Researcher: A loop phenylalanine stands out at this site, alongside a helical face rich in valine and leucine. The target is a response regulator transcription factor from Sphingobacteriaceae, possibly just one domain, and the binder is a nanobody.

Target sequence: MGNFERIKIAIIEDNPIVRSVLKVLLSSYSNIIFEIVLELESLIDFDRLDTSKYQSPDIILLDIRMPEISGLDGIPMLYKSFPDSLIIMITDVEDKDVVMKCIQAGAKGYLSKGFDQQELINGITSVAHGGSFISPAIARKVFDHIRNRNNMIDELTRRQQEIVEGIVEGLSYKLIGYKFGISIDTVREHIKNIYKKLNINSKGELVALLKF

Starting nanobody: DVQLVESGGGLVQAGGSLRVSCAASGRTPSIIMMGWFRQAPGKEREFVAAIFWTKDPPYYADSVKGRFTISRDSAKNTVYLQMNSLKPEDTAVYYCAASQRVNLSYLFSPEGFNYWGQGTQVTVSS

Here is the predicted structure of the unmutated complex.
């Protein structure tokens, strides 16, 4: 009997059939023992759970599209209770902005729902051993996003770039207007145009865009 | 490649039973999942049942739960569909399907299966 690696798994996915299939795939692999220590259909259920009564998972398999609380919004909730756990998104959401937000929130892997058993196992083991895994189709979107973001920022006017810098530095719109000798209404108009050009809707999205 | 051959279809009276089977041949060790679909005239192909090659449980469409049972004989590379309490609405061509991959976005839909048999007719008379 060799010393087979043991990996503790949590599965958070609202579709019970998907959860069942994941368990079958994990239990069918003979070289690693995957122990399901937590299985939930929602993050509302997680929020109600006394997590101190459960083994801390090594890996959390997390879907994004769930009722009430999305998997993206759940990442900080999970880390609050399980700070040493590693979160892998398993989802059909491939939107580059959502992928980047998951990475920024602390996800360590991002797996497309179209895989074979070996891809699932390799993804989990890569993350468990200190690496990362991103499905190739999603990885291409991440690389393209980073390149396109840089192009879009370079196309902002000098005034727009100055206002963006002020926002990222945490200046109020009033202070930005004072700094550049323009009215607060003019600052708001510039910000509206900046958000439209960058295809974003909030300051938080702007800051997230510029951190990568 | 993988070849799937269905057998056991036929005519049966409502309330009766029928068993269809599907033998897989060729590069079968890579198959992870097999299942049954059906297509009635003028309708789209619909999921009936599926089973993973190594582990339970089986999976069923709501319309057949409690009446149909899928099973496997891994030594013969064969899956079976036992159909009980048959209704005229069960009349269709029944297709065997197999897949070497799992797509959680298309789970138990035709898009999730790579290989298809030619079909076997099941007719339920009233």
């Amino acid at each position: 009997m060799g010393n087979f690696e043991r990996i503790k798994i949590a599965i958070i996915e609202d579709n019970p059939i998907v959860r069942s299939v994941l368990k079958v795939l994990l239990s069918s692999y003979s070289n690693i023992i995957f122990e399901i220590v937590l299985e939930l259909e929602s993050l509302i259920d997680f929020d109600r759970l006394d997590t101190s009564k459960y083994q801390s998972p090594d890996i959390i398999l997390l879907d994004i599209r769930m009722p009430e609380i999305s998997g993206l919004d759940g990442i900080p909730m999970l880390y609050k209770s399980f700070p040493d756990s590693l979160i892998i998104m398993i989802t059909d959401v491939e939107d580059k902005d959502v992928v980047m937000k998951c990475i920024q929130a602390g996800a360590k892997g991002y797996l497309s729902k179209g895989f074979d058993q070996q891809e699932l196992i390799n993804g989990i083991t890569s993350v468990a051993h200190g690496g990362s895994f991103i499905s190739p189709a999603i990885a291409r979107k991440v690389f393209d996003h980073i390149r396109n973001r840089n192009n879009m920022i370079d196309e902002l006017t000098r005034r727009q770039q100055e206002i963006v810098e002020g926002i990222v530095e945490g200046l109020s719109y009033k202070l930005i207007g004072y700094k550049f000798g323009i009215s607060i209404d003019t600052v708001r108009e510039h910000i509206k145009n900046i958000y439209k050009k960058l295809n974003i809707n909030s300051k938080g999205e702007l800051v997230a865009l510029l951190k990568f | 490649d993988v070849q799937l051959v269905e057998s056991g279809g036929g005519l049966v009276q409502a309330g009766g039973s029928l068993r269809v089977s599907c033998a897989a041949s060729g590069r079968t060790p890579s198959i992870i999942m097999m299942g049954w679909f059906r297509q009635a005239p003028g309708k789209e192909r619909e999921f009936v049942a599926a089973i993973f090659w190594t582990k339970d449980p089986p999976y069923y469409a709501d319309s057949v739960k409690g009446r149909f049972t899928i099973s496997r004989d891994s030594a013969k590379n064969t899956v079976y569909l036992q159909m009980n309490s048959l209704k005229p609405e069960d009349t269709a061509v029944y297709y065997c399907a197999a897949s070497q991959r799992v797509n959680l976005s298309y789970l138990f839909s035709p898009e999730g299966f790579n290989y298809w048999g030619q079909g076997t007719q099941v007719t339920v008379s009233s």

Modeller: That is the target's F115, with numbering sequential along each chain rather than by an antibody scheme. All structures and binding outcomes here are computed estimates, and none has been measured.

Researcher: The binder's S105, in CDR3, grazes the target's D92 and K113. Any binding benefit from S105D?

Modeller: None. It is predicted to be a large liability. The aspartate rests against K113 without forming a salt bridge. An uncompensated charge may be costly, but the contacts don't explain so large a loss.

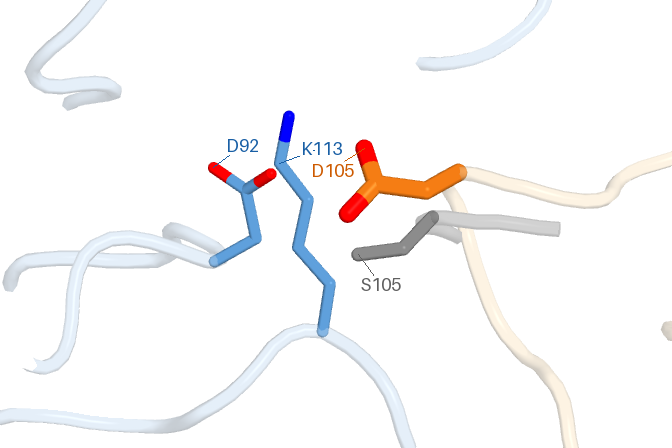
S105D beside the target's D92 and K113, with the old side chain gray, the new one orange and target residues blue. Throughout, dashed lines are the polar contacts of just the one model drawn; some don't hold up in repeat predictions, and the text doesn't count them.

Researcher: The binder's L104 nestles among the target's V18, V21, L22, K113 and F115, with a backbone hydrogen bond to K113. Would L104G with S105G be a step backward?

Modeller: Yes, predicted binding worsens greatly, and no reliable pose emerges. Two glycines probably empty the hydrophobic pocket and slacken the loop.

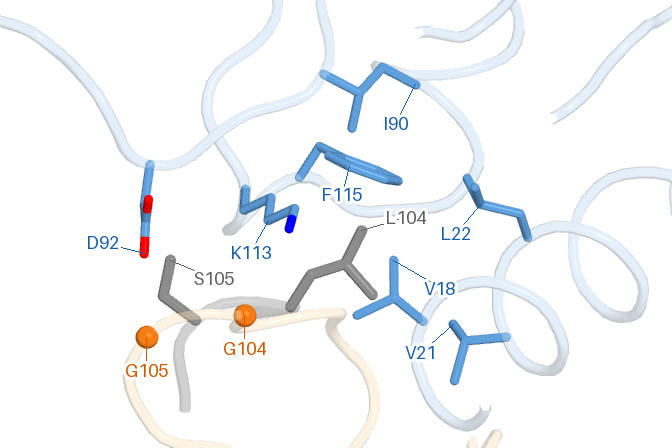
L104G and S105G near the target's V18, V21, L22, K113 and F115.

Researcher: The binder's T54, in CDR2, hydrogen-bonds to the target's S28. Give a verdict on T54S, L104F and S105T together: tighter, looser or the same?

Modeller: Much looser, by prediction, with the binder's placement uncertain. The rigid ring at 104 may fit poorly, though the three substitutions can't be separated.

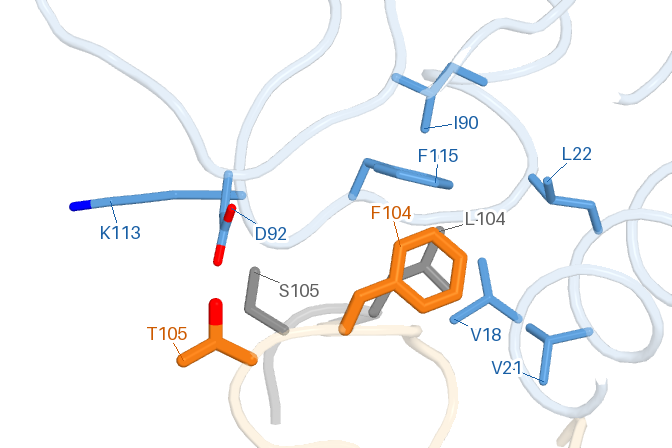
L104F and S105T near the target's V18, L22, D92, K113 and F115.

Researcher: The binder's K55, in CDR2, only brushes the target's V24, S27 and S28. Is K55G predicted to be an improvement?

Modeller: Yes, an improvement, and it becomes the working design. Glycine makes no lasting target contact, so the gain may come from an easier loop turn or from shedding an unpaired charge.

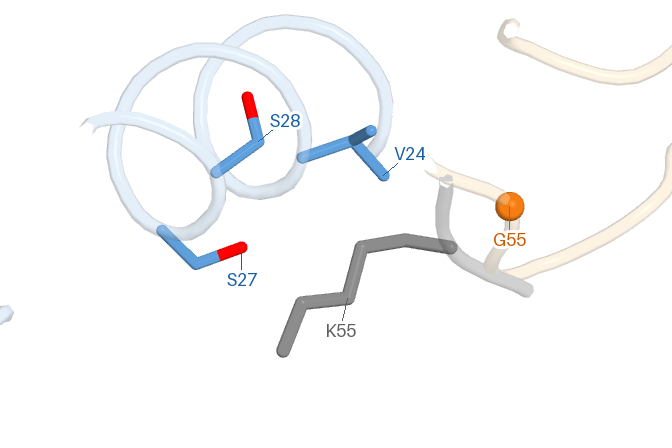
K55G beside the target's V24, S27 and S28.

Researcher: The binder's T54 now leans on the target's S28. Can the T54P mutant out-bind the working design?

Modeller: No, it roughly ties in the prediction, so threonine stays. Proline leans on S28 too, suggesting the hydroxyl is dispensable.

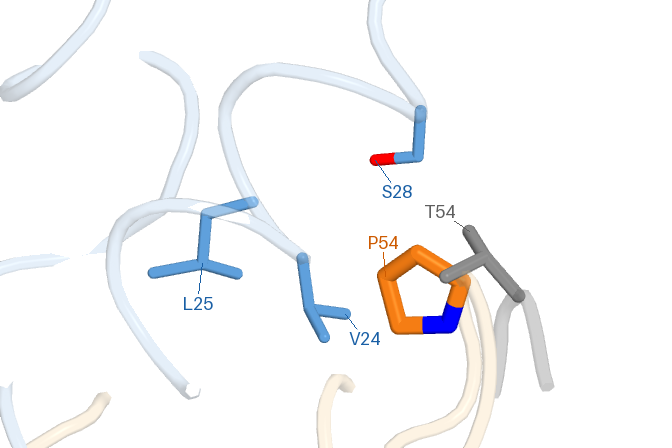
T54P beside the target's V24, L25 and S28.

Researcher: The binder's I32, in CDR1, touches the target's L25 and Q117. Its V102, in CDR3, touches L25 and pairs backbones with F115. Would a mutant with I32Q and V102L lose grip?

Modeller: Yes, its modelled grip loosens. Glutamine hydrogen-bonds to the Q117 backbone but leaves L25, while leucine keeps valine's contacts. Lost hydrophobic packing could contribute, but neither substitution is isolated.

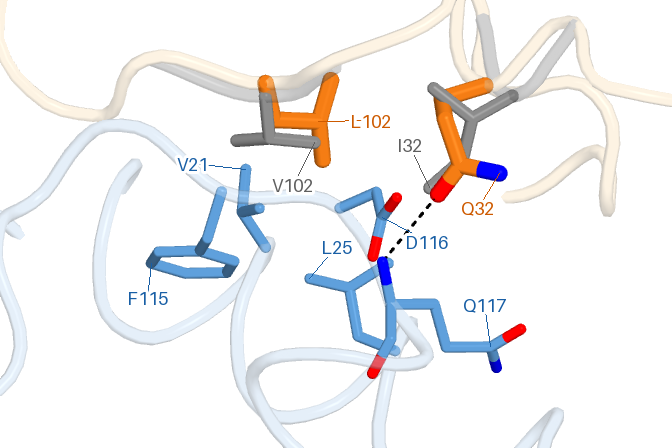
I32Q and V102L near the target's L25, F115, D116 and Q117.

Researcher: The binder's L107, in CDR3, covers the target's I17, V18 and V21. Any benefit from L107F with V102M and L104V?

Modeller: None. They are a severe predicted liability, leaving no dependable pose. All three remain hydrophobic, which suggests shape matters as well as greasiness.

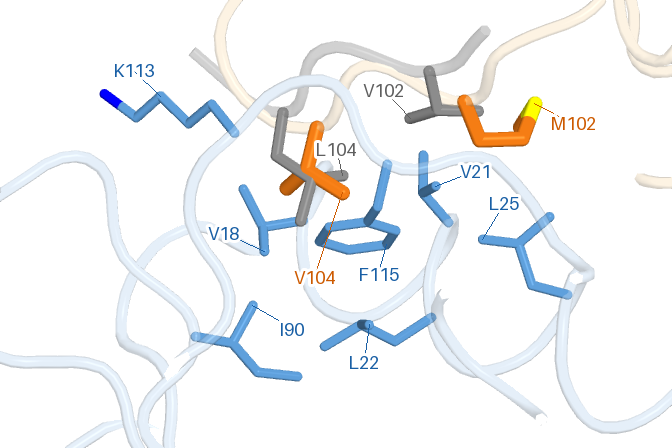
L104V and V102M near the target's V18, V21, L22, L25 and F115.

Researcher: Back to the binder's two residues on L25. Would I32S with V102L be a step backward?

Modeller: Yes, computed binding worsens. Serine seems too short to reach the target, while leucine retains valine's contacts. Elsewhere, the binder's Y59 stops packing against S20, and its R101 loses a salt bridge to D116.

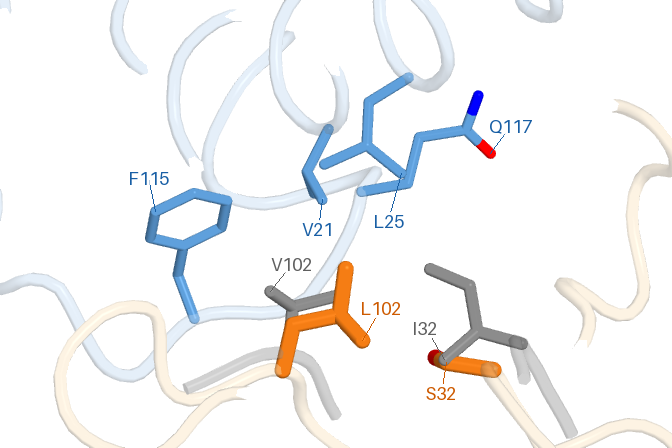
I32S and V102L near the target's L25, F115 and Q117.

Researcher: Take the CDR3 trio that lies on the target's hydrophobic face. What is the verdict on V102I, L104N and L107R?

Modeller: Far looser, with no trustworthy pose predicted. Burying an amide and a charge against nonpolar side chains would probably cost hydration with little in return.

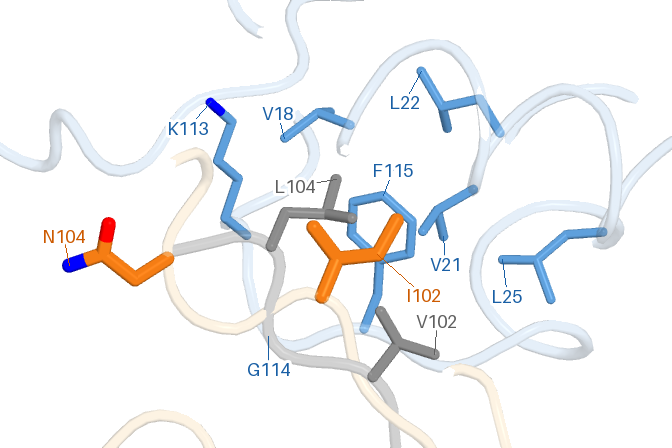
V102I and L104N near the target's V18, V21, L22, L25 and F115.

Researcher: The binder's Y59, in CDR2, touches the target's I17 and hydrogen-bonds to S20, and its N103 rests on G114. Do Y59F, N103F and L104Y improve on the working design?

Modeller: No, they are a big predicted step backward, and the pose is unresolved. Y59F removes the bonding hydroxyl, and two adjacent rings may crowd the target's loop.

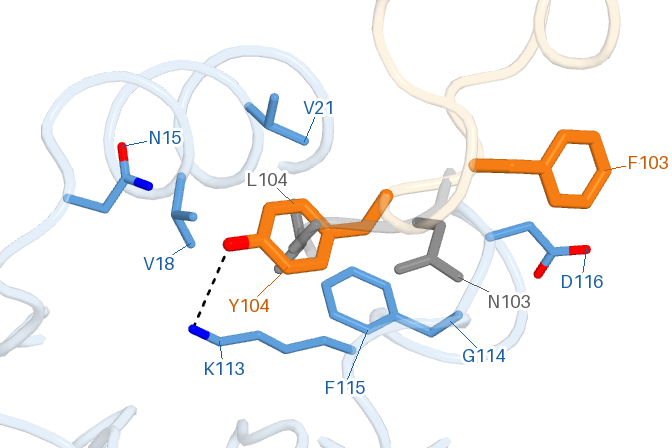
L104Y and N103F near the target's V18, V21, K113, G114 and F115.

Researcher: The binder's P57, in CDR2, skims the target's S20 and V24. Its S105 now hydrogen-bonds to D92, and I32 still touches L25 and Q117. Can I32Q, P57A and S105D out-bind the working design?

Modeller: Yes, they can in the prediction, and all three carry forward. Q32 meets D116 and hydrogen-bonds to the Q117 backbone, A57 settles on V24, and D105 forms a salt bridge with K113 despite the like charge of nearby D92. That comes at the expense of the R101 bridge to D116, V102's contact with L25 and L104's with V21. Since I32Q and S105D each featured in poorer mutants, context seems to matter, and none earns sole credit.

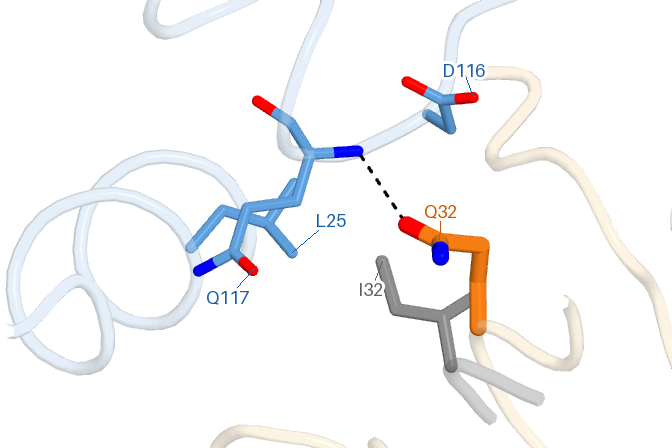
I32Q beside the target's L25, D116 and Q117.

Researcher: The binder's F52, in CDR2, lies across the target's V21, V24 and L25. Would F52W lose grip?

Modeller: Yes, its predicted grip loosens drastically, and no convincing pose remains. Tryptophan is probably too bulky to sit against this helix.

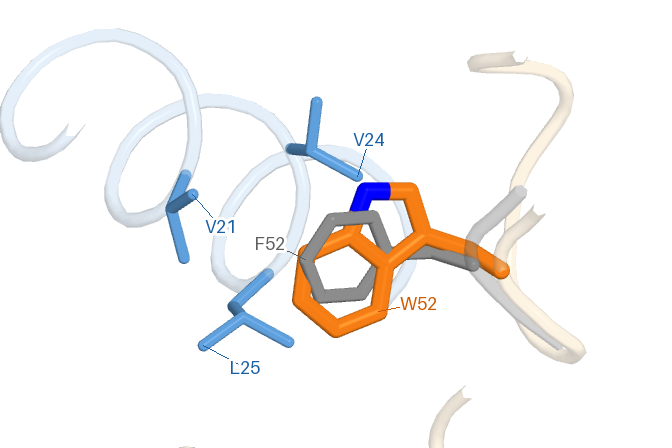
F52W beside the target's V21, V24 and L25.

Researcher: The binder's A57 rests on V24, its S99 in CDR3 has no stable target contact, and V102 pairs backbones with F115. Any benefit from A57P, S99T and V102L?

Modeller: None, they are a large predicted liability. Proline only grazes V24, and T99 stays off the target. L102 reaches L25, but the binder's L107 leaves V18. The loops may shift, though these contacts hardly explain the size of the drop.

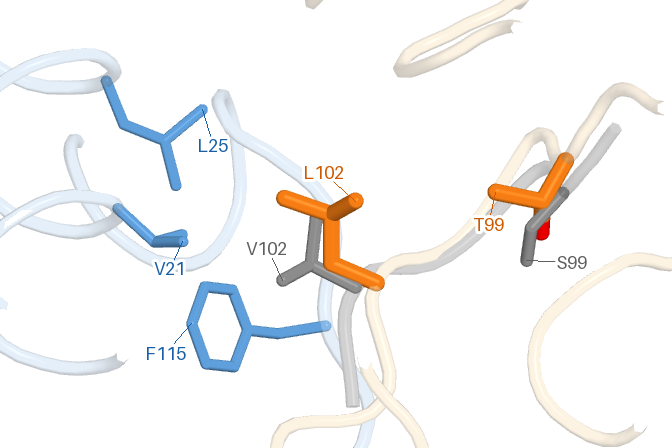
V102L and S99T, with the target's V21, L25 and F115.

Researcher: The binder's R101, in CDR3, lies on F115, hydrogen-bonds to the G114 backbone and forms a salt bridge with E119. G55 skims V24 and S28, and L107 still covers the helix. Would G55K, R101Y and L107N be a step backward?

Modeller: Yes, predicted binding worsens sharply, with no credible pose. Tyrosine cannot replace the charge pair, asparagine suits a greasy patch poorly, and lysine undoes an earlier gain. Any could contribute.

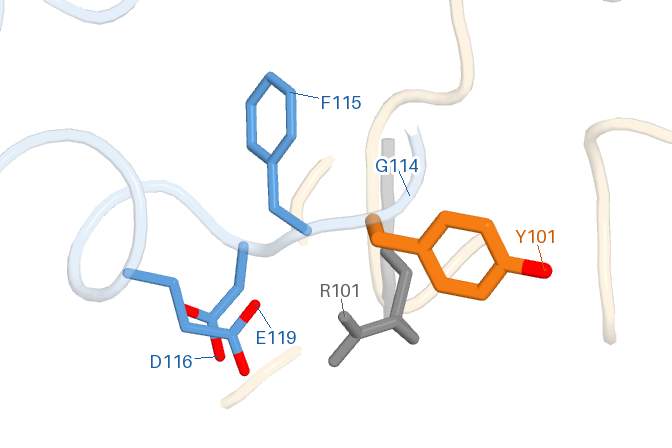
R101Y, laid onto the earlier design's pose, beside the target's G114, F115, D116 and E119.

Researcher: The binder's L104 now touches V18, K113 and F115, and A57 touches V24. Tighter, looser or the same with A57Y and L104I?

Modeller: Much looser, as modelled. Tyrosine still meets V24. Isoleucine keeps V18 and F115 and reaches the target's I90 and T91, but loses K113, backbone hydrogen bond included. Branching next to the backbone may displace the loop, though tyrosine's share is unknown.

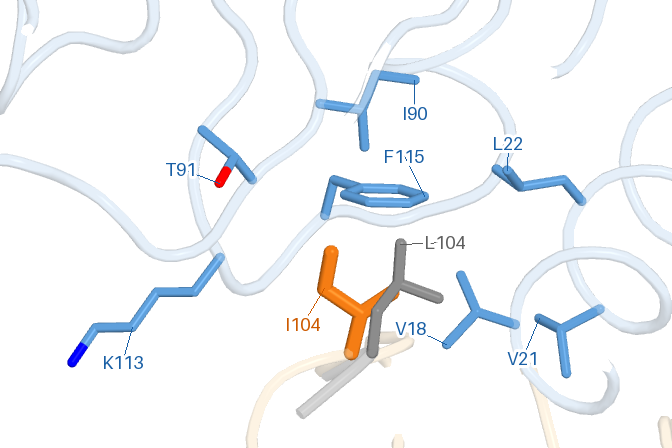
L104I among the target's V18, I90, T91, K113 and F115.

Researcher: The binder's T54 now hydrogen-bonds to S28 and touches Q117, while F52 spans V21, V24 and L25. Is F52L with T54P an improvement?

Modeller: Yes, a predicted improvement, and both join the working design. Leucine keeps phenylalanine's partners, and proline trades S28 for L25 while holding Q117. The binder's Y59 loses its packing against S20. A smaller residue at 52 may let CDR2 sit closer, but T54P's earlier tie came in another background, so the credit stays with the pair.

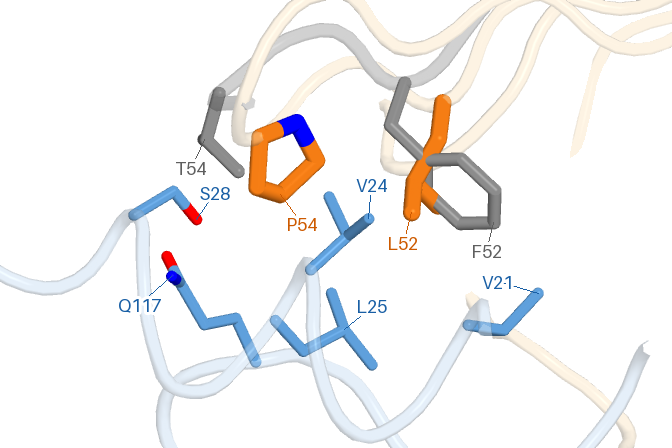
F52L and T54P beside the target's V21, V24, L25, S28 and Q117.

Researcher: The binder's Y59 hydrogen-bonds to S20 and touches V21, while L104 and D105 both hold K113. Can Y59F, L104F and D105L out-bind the working design?

Modeller: No, the mutant is predicted to fall far short. F59 keeps V21, F104 contacts V18, V21, L22 and F115, and L105 touches D92. Both hydrogen bonds and the salt bridge vanish, and the added packing apparently cannot compensate.

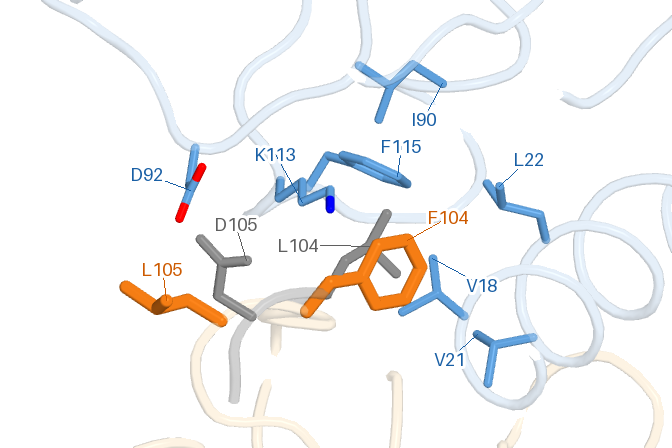
L104F and D105L near the target's V18, V21, L22, D92, K113 and F115.

Researcher: The binder's D56, in CDR2, stays off the target, and V102 has only its backbone bond to F115. Would D56N with V102L lose grip?

Modeller: No, its predicted grip stays about the same, so neither is kept. N56 also stays clear. L102 adds L25, R101 packs against G114 and D105 against D92, but L104 loses its hold on K113 and D105 its salt bridge. Gains and losses appear to cancel.

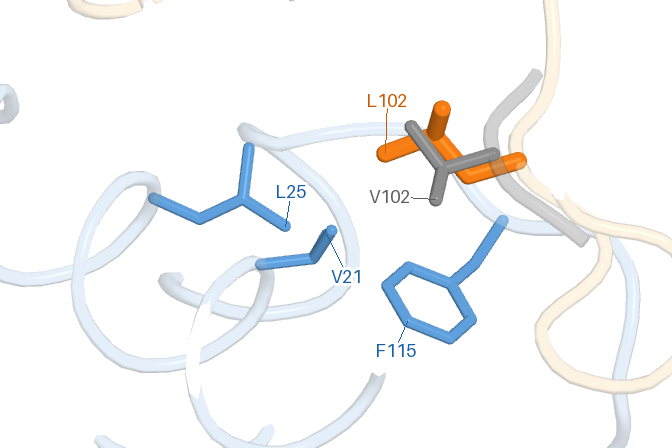
V102L beside the target's V21, L25 and F115.

Researcher: Which design comes out best overall?

Modeller: The one carrying I32Q, F52L, T54P, K55G, P57A and S105D. It has a confidently modelled interface and is predicted to bind far better than the start.

Final nanobody: DVQLVESGGGLVQAGGSLRVSCAASGRTPSIQMMGWFRQAPGKEREFVAAILWPGDAPYYADSVKGRFTISRDSAKNTVYLQMNSLKPEDTAVYYCAASQRVNLDYLFSPEGFNYWGQGTQVTVSS

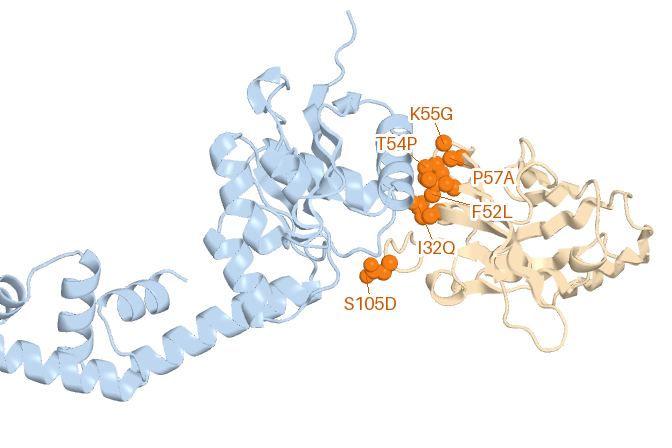
The whole final complex, target pale blue and binder pale orange, with side chains that differ from the start as orange spheres.

Researcher: What does this target want from a binder?

Modeller: The predictions favor moderately sized hydrophobic side chains on its helical face: the binder's L52 on V21, V24 and L25, and L107 on I17, V18 and V21, with F108 also on I17. Compact P54, G55 and A57 suit the neighbouring CDR2 loop. Leucine is favored at 104, against V18 and F115. Every mutant replacing it fares far worse, though each carries other substitutions too.

Around that core, they favor polar anchors: backbone hydrogen bonds from the binder's V102 to F115 and L104 to K113, arginine at 101 for G114 and E119, and tyrosine at 59 for S20. Glutamine at 32 for Q117 and aspartate at 105 for K113 are favored only in combination with A57. They argue against tryptophan at 52, lysine at 55, polar residues on the hydrophobic patch, and extra packing bought by giving up K113.